Tuning a nanobody against the small subunit of nitrite reductase

The target was the small subunit of an NADH-dependent nitrite reductase from Actinomycetota: MTLLNDIQVWTTACAYDHLIPGRGVGVLLDDGSQVALFRLDDGSVHAVGNVDPFSGAAVMSRGIVGDRGGRAMVQSPILKQAFALDDGSCLDDPRVSVPVYPARVTPEGRIQVARVAV

The starting binder was a 124-residue nanobody: EVQLVESGGGLVQPGGSLTLSCAASGFTFSIFPLAWYRQAPGKKRELVAGINAIGNTRYMDSVKGRFTISRDNAKNSVYLQMNSLRAEDTAVYYCATPEYGTVSYSFGENFDLWGQGTLVTVSS

In silico complex, binder last:
């Protein structure tokens, strides 16, 4: 949505080429939120909450990226639950989700992450 | 400042071929998707072909098998090879890219930045 770019606070995380496809990076937002940022093999970038809701540990950036049922997902490195990168839903327990954050790539090749009200 | 400059248009007979070029500057070309659009007089513009940063391509149905989009990251250029041209291919062709990369993969929808276009006329 066009108006969100005008009013969102964007945090610069890293250069796009710094992020290895299939690997995650942790990003600390200015409100203390921790975000796991991923680059996929198709070149897309995704950002979800870094806290694993089952363990309470901020470890999702170290999770294993994969595909389940045609949906890109990250599997927690601790308790192995998988979370869809598109909407944050847990694929193993429909009652649980992680937050999803907008992410974009600047003309200069930097990845930026914003806080989402949803 | 992002700039996109199309070239290679011209007059060609049906069944002929043309190669369009788009020279790009002002952004990190290798990590952005690019697309070709066209617009005939009095018609809405339409996506012809798109190419993402990793080289995957998408084509409108009427040009599949006849047109090929490609990119050369060393020259900051995207190309459209047009073969077996038909009268209905007559249009102004535009190169386009988004201002920002998105969370999800895209082949040309909502691209914000455009060149000035190059005219292709297919006529007997």
């Amino acid at each position: 949505m066009t108006l969100l770019n005008d009013i969102q606070v964007w945090t610069t995380a890293c250069a796009y080429d710094h992020l290895i496809p299939g690997r995650g990076v942790g990003v600390l937002l200015d409100d203390g939120s921790q975000v796991a940022l991923f680059r996929l093999d198709d070149g897309s970038v995704h950002a979800v909450g870094n806290v694993d809701p089952f363990s309470g540990a901020a470890v999702m950036s170290r999770g294993i990226v994969g595909d389940r049922g045609g949906r890109a997902m990250v599997q927690s490195p601790i308790l192995k639950q998988a979370f869809a990168l598109d909407d944050g839903s847990c694929l193993d327990d429909p009652r649980v989700s992680v937050p999803v954050y907008p992410a974009r790539v600047t003309p200069e090749g930097r990845i930026q992450v914003a806080r989402v009200a949803v | 400042e992002v700039q996109l400059v199309e070239s290679g248009g011209g007059l060609v007979q049906p069944g002929g071929s043309l190669t369009l070029s788009c020279a790009a500057s002002g952004f990190t070309f290798s990590i952005f998707p690019l697309a070709w659009y066209r617009q005939a007089p009095g018609k809405k513009r339409e996506l012809v072909a798109g190419i993402n940063a990793i080289g995957n391509t998408r084509y409108m149905d009427s040009v599949k098998g006849r047109f090929t989009i490609s990119r050369d990251n060393a020259k900051n250029s995207v190309y459209l090879q047009m073969n077996s041209l038909r009268a209905e291919d007559t249009a102004v062709y535009y190169c386009a890219t988004p201002e920002y990369g998105t969370v999800s993969y895209s082949f040309g929808e909502n691209f914000d930045l455009w060149g000035q276009g190059t005219l292709v006329t297919v006529s007997s």

The site combined target strand residues 43–45 and 103–106 with Asp42 and Pro107 in adjoining loops, nearby Gly109, and Tyr16 on a helix. Numbering runs sequentially along each chain, with no antibody scheme. Every structure and every shift in binding here was computed, and none was checked by experiment.

In the starting model, the binder's first recognition loop, CDR1, gathered Phe27, Thr28 and Phe32 around target Pro107. Ile54 in CDR2 rested on target Asp42. In CDR3, Gly101 and Val103 formed backbone hydrogen bonds with target Val105 and Val45, respectively. Each round mutated the current lead, meaning the best design so far.

Round 1 tried T28V/I31L/Y100A, and the prediction was sharply reduced binding. Binder Thr28 had hydrogen-bonded to the backbone of target Pro107, Ile31 had touched target Tyr16 and Gly109, and Tyr100 had covered target Arg104, Thr106 and Pro107. The variant could not be placed reliably. Losing a hydroxyl at 28 or a broad ring at 100 could each have mattered, and the starting design was kept.

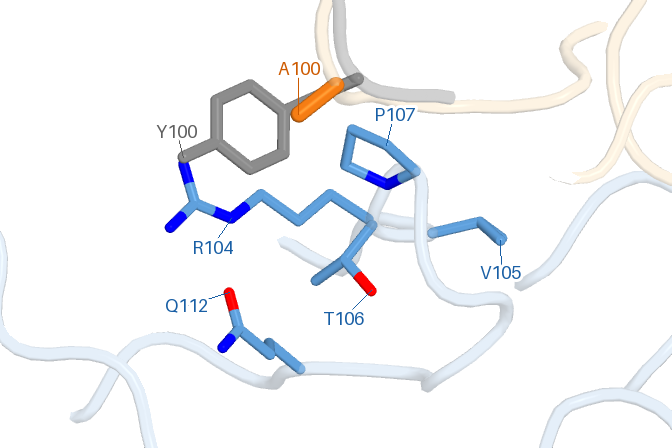
Y100A beside target Arg104, Thr106 and Pro107, with the old side chain in gray, the new one in orange and target residues in blue. Each close-up shows one of several predicted models, with close polar atoms joined by dashes; the text goes by what most predictions agree on, which may be fewer bonds.

Round 2 introduced I31L/V103T/Y105N, predicted to be a stronger binder than the current lead. Leu31 kept the contact with target Tyr16 and traded Gly109 for Val105. Thr103 still hydrogen-bonded to the backbone of target Val45, though no longer through its own backbone, and touched Ser44 in place of His46. Binder Tyr105 had only grazed target Ser44, and its replacement made no lasting contact, while binder Phe32 lost touch with target Val105. A small polar threonine may suit a strand with exposed backbone, but no mutation could be credited alone. All three were carried forward.

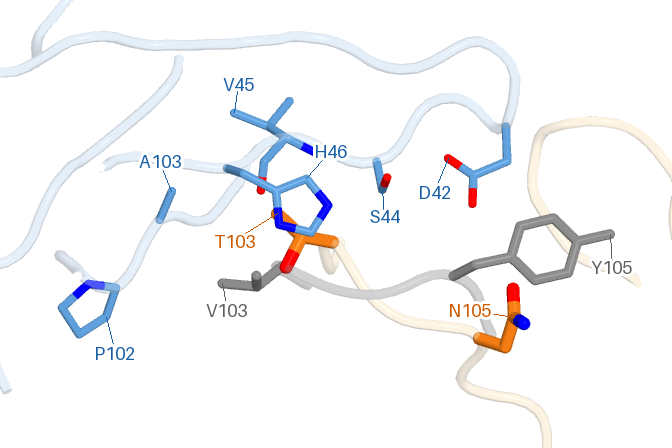
V103T and Y105N with target Asp42, Ser44, Val45, His46 and Ala103.

Round 3 made G101V, and the modelled interaction was badly undermined. Binder Gly101 had paired its backbone with that of target Val105, and with valine no dependable binding mode emerged. Valine branches right beside the backbone, which may have crowded this close approach. Glycine stayed.

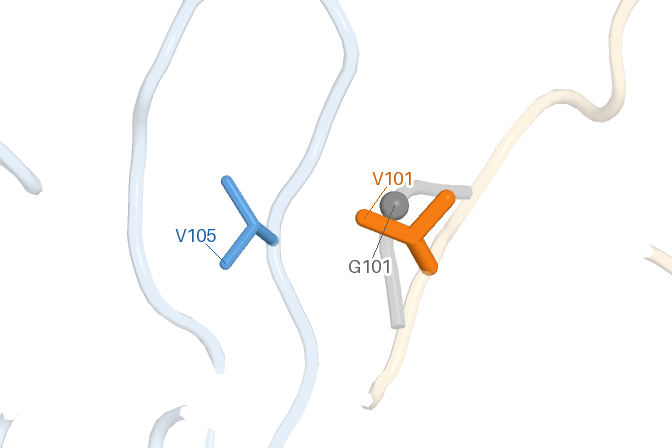
G101V next to target Val105.

In round 4, there was reason to expect that F27W/L31I/F32R made binding much weaker. Both binder phenylalanines had leaned on target Pro107, with Phe32 also reaching Thr106, while Leu31 had met target Tyr16 and Val105. The variant's position was uncertain. Aromatic rings stack well on proline, so enlarging one and swapping the other for a charged chain plausibly spoiled the fit. The current lead stood.

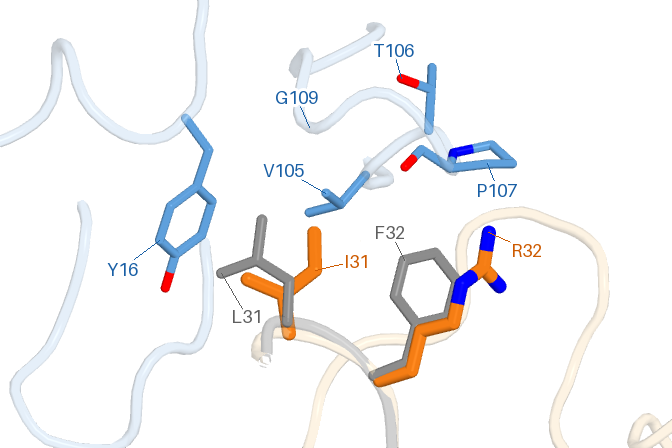
L31I and F32R, overlaid on the earlier pose, near target Tyr16, Val105, Thr106 and Pro107.

With L31Y/Y100Q in round 5, predicted engagement of the target fell steeply. In the current lead, Tyr100 hydrogen-bonded to target Arg104 as well as lying across the surface beside it. Glutamine can form hydrogen bonds but has no ring, and tyrosine at 31 may have been too bulky for leucine's spot by target Tyr16. No trustworthy complex was available to check either idea, and both mutations were dropped.

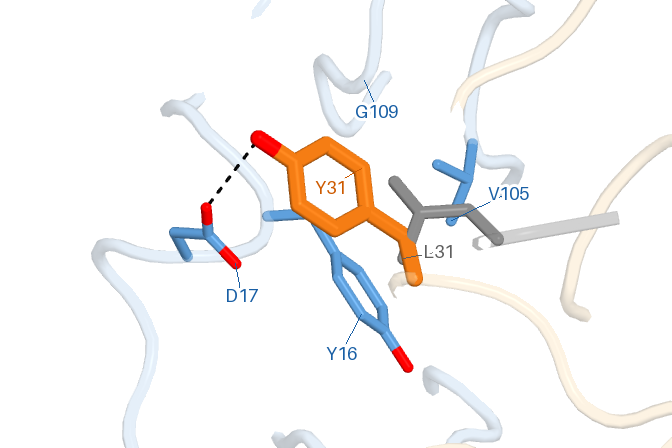
L31Y with target Tyr16, Asp17, Val105 and Gly109.

Round 6 looked at I54L, and the prediction was essentially unchanged binding. Binder Ile54 had rested against target Asp42, and leucine did the same while also reaching Gly43. The two side chains match in size and greasiness, and this spot seemed indifferent to where they branched. The current lead kept Ile54.

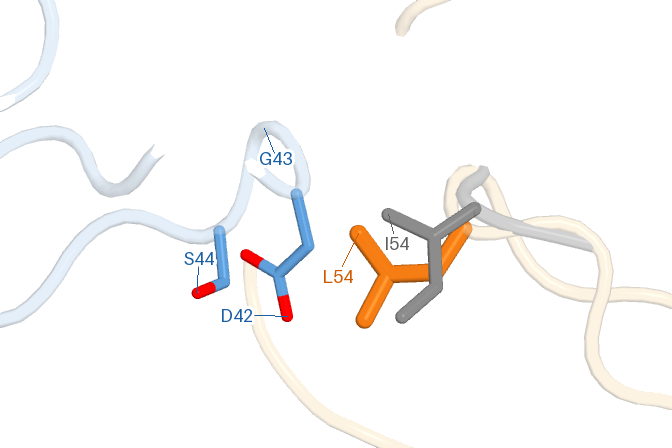
I54L near target Asp42, Gly43 and Ser44, with the old binder overlaid on the new pose.

Round 7 brought E99V, computed to be a far weaker binder than the current lead. Binder Glu99 had only brushed target Pro107, yet the variant had no convincing placement. The contacts do not explain this, though the glutamate might have helped shape CDR3. It was retained.

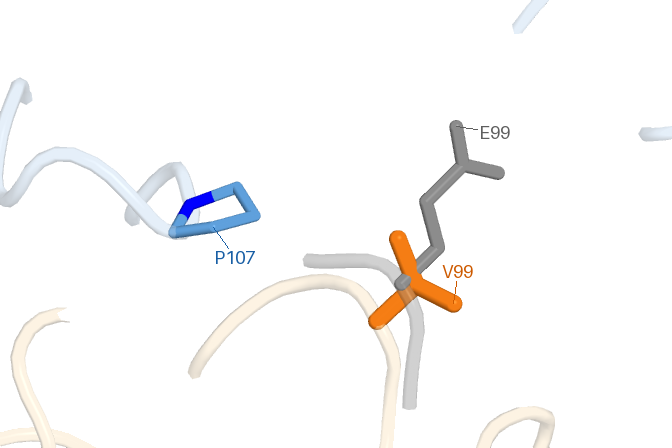
E99V beside target Pro107.

In round 8, F27D/L31S/Y100R severely undermined the predicted interaction. The binder gave up a ring on target Pro107, a leucine on Tyr16 and Val105, and a tyrosine bonded to Arg104, and no reliable arrangement replaced them. The more polar substitutes probably covered these surfaces poorly, and arginine at 100 could have been repelled by target Arg104. None was kept.

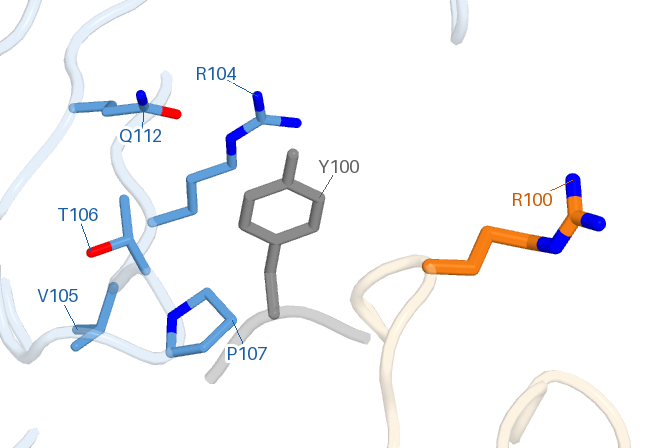
Y100R, overlaid on the earlier pose, with target Arg104, Thr106, Pro107 and Gln112.

Round 9 tested I54N/E99L/Y100W, and there was reason to expect much weaker binding. The mutations altered the binder's contact with target Asp42, its light touch on Pro107 and its hydrogen bond to Arg104 all at once. The model could not settle on a complex, so the blame could not be divided, and the variant was set aside.

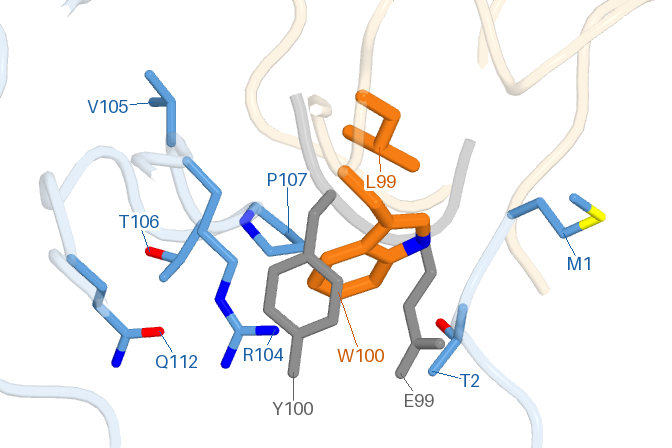
Y100W and E99L with target Met1, Thr2, Arg104, Thr106 and Pro107.

With Y100W alone in round 10, modelled engagement again dropped steeply, leaving no credible binding geometry. This mutation was therefore enough by itself to produce a loss like the previous one. Tryptophan is aromatic, but it is larger than tyrosine and lacks its hydroxyl, which suggests that the surface of target Arg104, Thr106 and Pro107 needed more than just any ring. Tyr100 stayed.

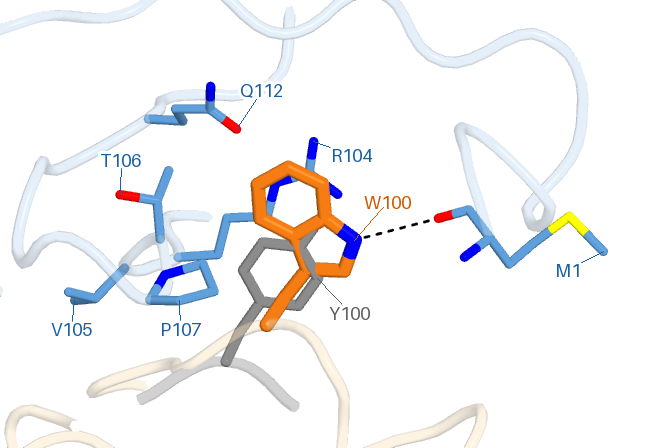
Y100W with target Met1, Arg104, Thr106, Pro107 and Gln112.

Round 11 tried L31K/T103S, and the predicted result was greatly reduced binding. Binder Leu31 had sat on target Tyr16 and Val105, and Thr103 against target Ser44, Val45 and Ala103. The new contacts could not be assigned with confidence. Lysine brought charge to a largely nonpolar patch, while serine kept threonine's hydroxyl but shed its methyl group. Either could have hurt, and neither was adopted.

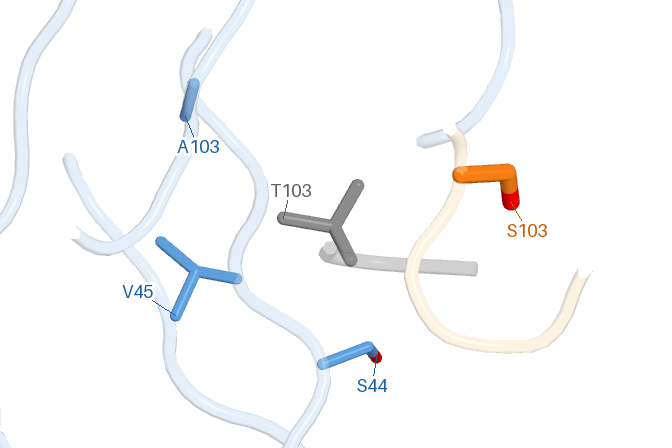
T103S, overlaid on the earlier pose, beside target Ser44, Val45 and Ala103.

Round 12 made G101R, a stronger binder than the current lead by prediction. Arg101 preserved glycine's backbone pairing with target Val105, added packing against Tyr16 and Val105, and hydrogen-bonded to the backbone of Gly43. Elsewhere, binder Thr28 gained a bond to the backbone of target Glu108, and Phe32 regained target Val105 as Leu31 lost it. Unlike valine, arginine is unbranched near the backbone, which may have let it clear a tight spot and reach new partners. This variant became the current lead.

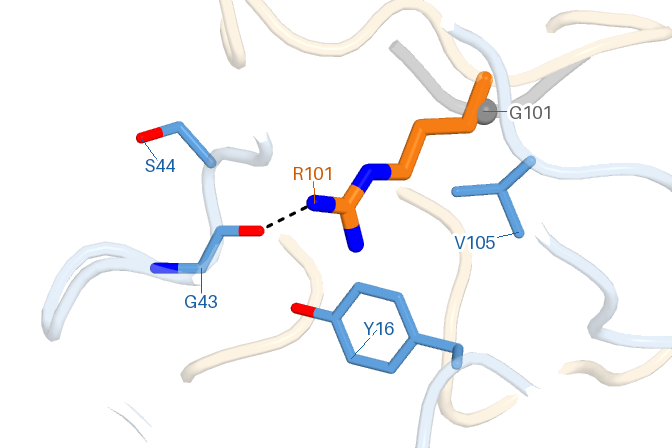
G101R with target Tyr16, Gly43, Ser44 and Val105.

Round 13 introduced L31T/F32V, which greatly weakened the computed interaction. Binder Leu31 had by then been lying against target Tyr16 and Gly109, and Phe32 spanned target Val105, Thr106 and Pro107. The variant lacked a well-defined pose, perhaps because the shorter side chains could not reach those surfaces. Both mutations were discarded.

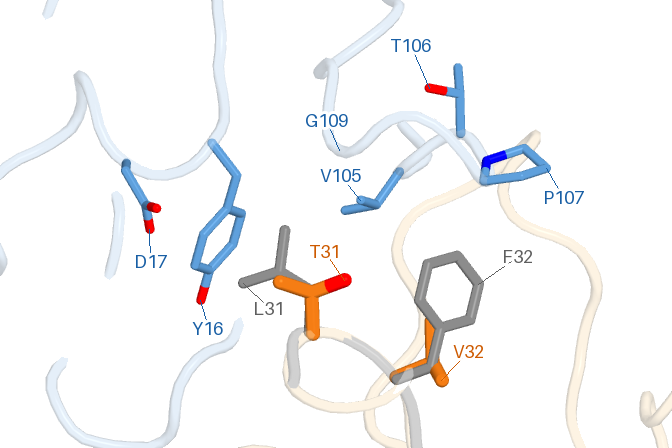
L31T and F32V, overlaid on the earlier pose, near target Tyr16, Val105, Pro107 and Gly109.

In round 14, F32R/Y100S/R101K was expected to make binding much weaker. It removed two binder rings from target Thr106 and Pro107 and replaced the arginine that reached Gly43, and no reliable complex was found. Lysine keeps the charge with fewer hydrogen-bond donors, but its effect could not be separated from the loss of the rings. The current lead was unchanged.

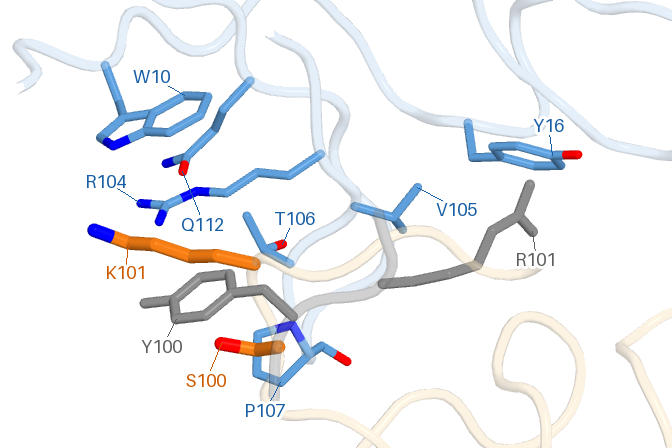
R101K and Y100S, overlaid on the earlier pose, with target Tyr16, Arg104, Val105 and Pro107.

With L31V/I54W/R101F in round 15, predicted engagement waned sharply. Binder Leu31 and Arg101 had shared target Tyr16, while Ile54 touched target Asp42. The variant's placement was unresolved. A phenylalanine side chain cannot hydrogen-bond to target Gly43, and the shorter valine or bulky tryptophan may also have fitted poorly. Nothing was carried forward.

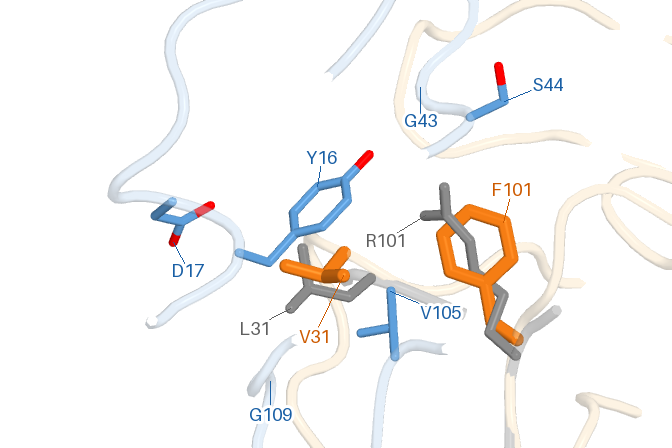
R101F and L31V with target Tyr16, Gly43, Val105 and Gly109.

Round 16 looked at N56R/T102D, and the prediction was enhanced binding. Binder position 56 had no persistent target contact before or after, and position 102 only skimmed target Ala103 in both forms. Direct contacts thus did not account for the gain, although loop shape or longer-range electrostatics might have contributed. Both mutations joined the current lead.

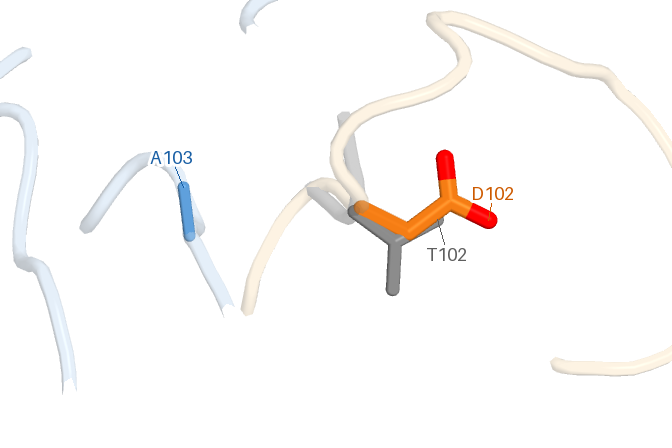
T102D next to target Ala103.

Round 17 tested F32N/Y100S/T103G, modelled as a far weaker binder than the current lead. Binder Phe32 and Tyr100 had together covered target residues 104–107, and Thr103 had by then been pairing backbones with target Val45 and touching Ala103. The variant could not be positioned with any certainty. Lost ring packing and a floppier loop were both plausible causes, and the mutations were dropped.

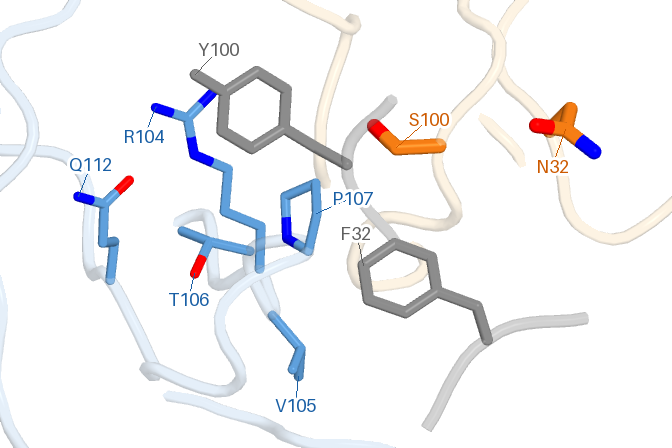
Y100S and F32N with target Arg104, Val105, Thr106 and Pro107.

In round 18, I54H/R101I strongly undermined the predicted interaction. Where binder Ile54 had simply touched target Asp42, His54 hydrogen-bonded to the backbones of Asp42 and Gly43. Ile101 kept the backbone pairing and packing with target Val105 but lost arginine's reach to Tyr16 and Gly43. Binder Thr28 and Leu31 also lost contacts with target Gly109, and Thr103 lost its backbone pairing with target Val45. The histidine's new bonds apparently could not offset these scattered losses, and neither mutation was kept.

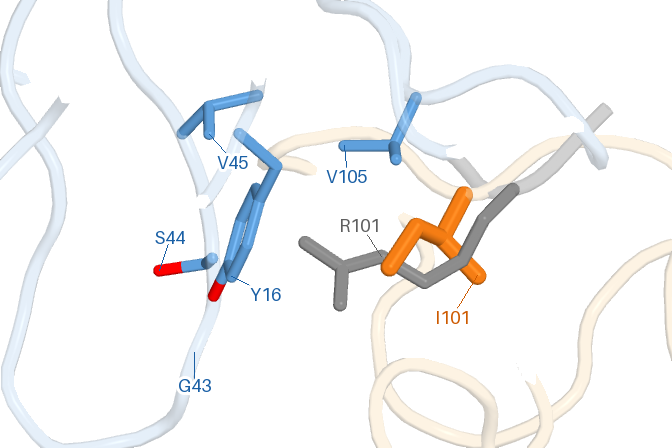
R101I with target Tyr16, Gly43, Ser44, Val45 and Val105.

The best design overall came from round 16 and carried I31L/N56R/G101R/T102D/V103T/Y105N: EVQLVESGGGLVQPGGSLTLSCAASGFTFSLFPLAWYRQAPGKKRELVAGINAIGRTRYMDSVKGRFTISRDNAKNSVYLQMNSLRAEDTAVYYCATPEYRDTSNSFGENFDLWGQGTLVTVSS

It was predicted to bind far better than the starting nanobody, with moderate confidence in the modelled interface. In this complex, binder Asn105 also touched target Gly43 and hydrogen-bonded to the backbone of Asp42.

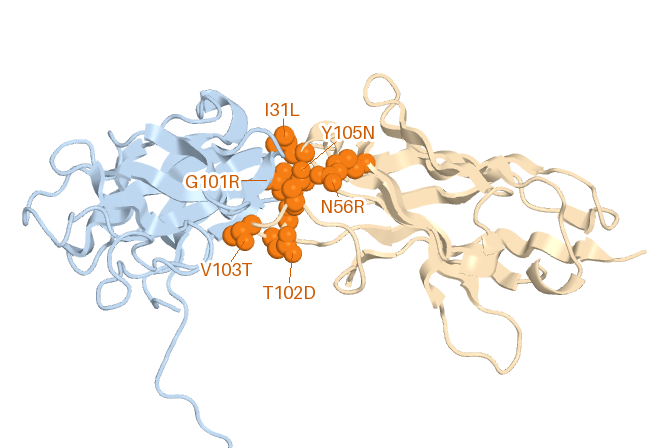
The whole final complex, with the target in pale blue, the binder in pale orange and side chains that differ from the start as orange spheres.

For this target, the predictions favored a binder that surrounds Pro107 with aromatic rings and hydrogen-bonds to the nearby backbone. Binder Phe27, Phe32 and Tyr100 supplied the rings, while Thr28 bonded to target residues 107–109, Arg101 to Val105 and Gly43, and Thr103 to Val45. Single mutations gave the clearest support to tyrosine at 100 and to arginine, with its long reach and polar tip, at 101. Leucine at 31 against target Tyr16, threonine at 103 and asparagine at 105 were favored as a group, as was the pair Arg56 and Asp102. Position 54 accepted isoleucine or leucine.

The predictions argued against valine at binder position 99 or 101, tryptophan at 100, and combinations that shrank or charged the nonpolar side chains facing target Tyr16 and Pro107. They favored keeping that packing and the backbone pairing intact while extending toward neighboring target residues.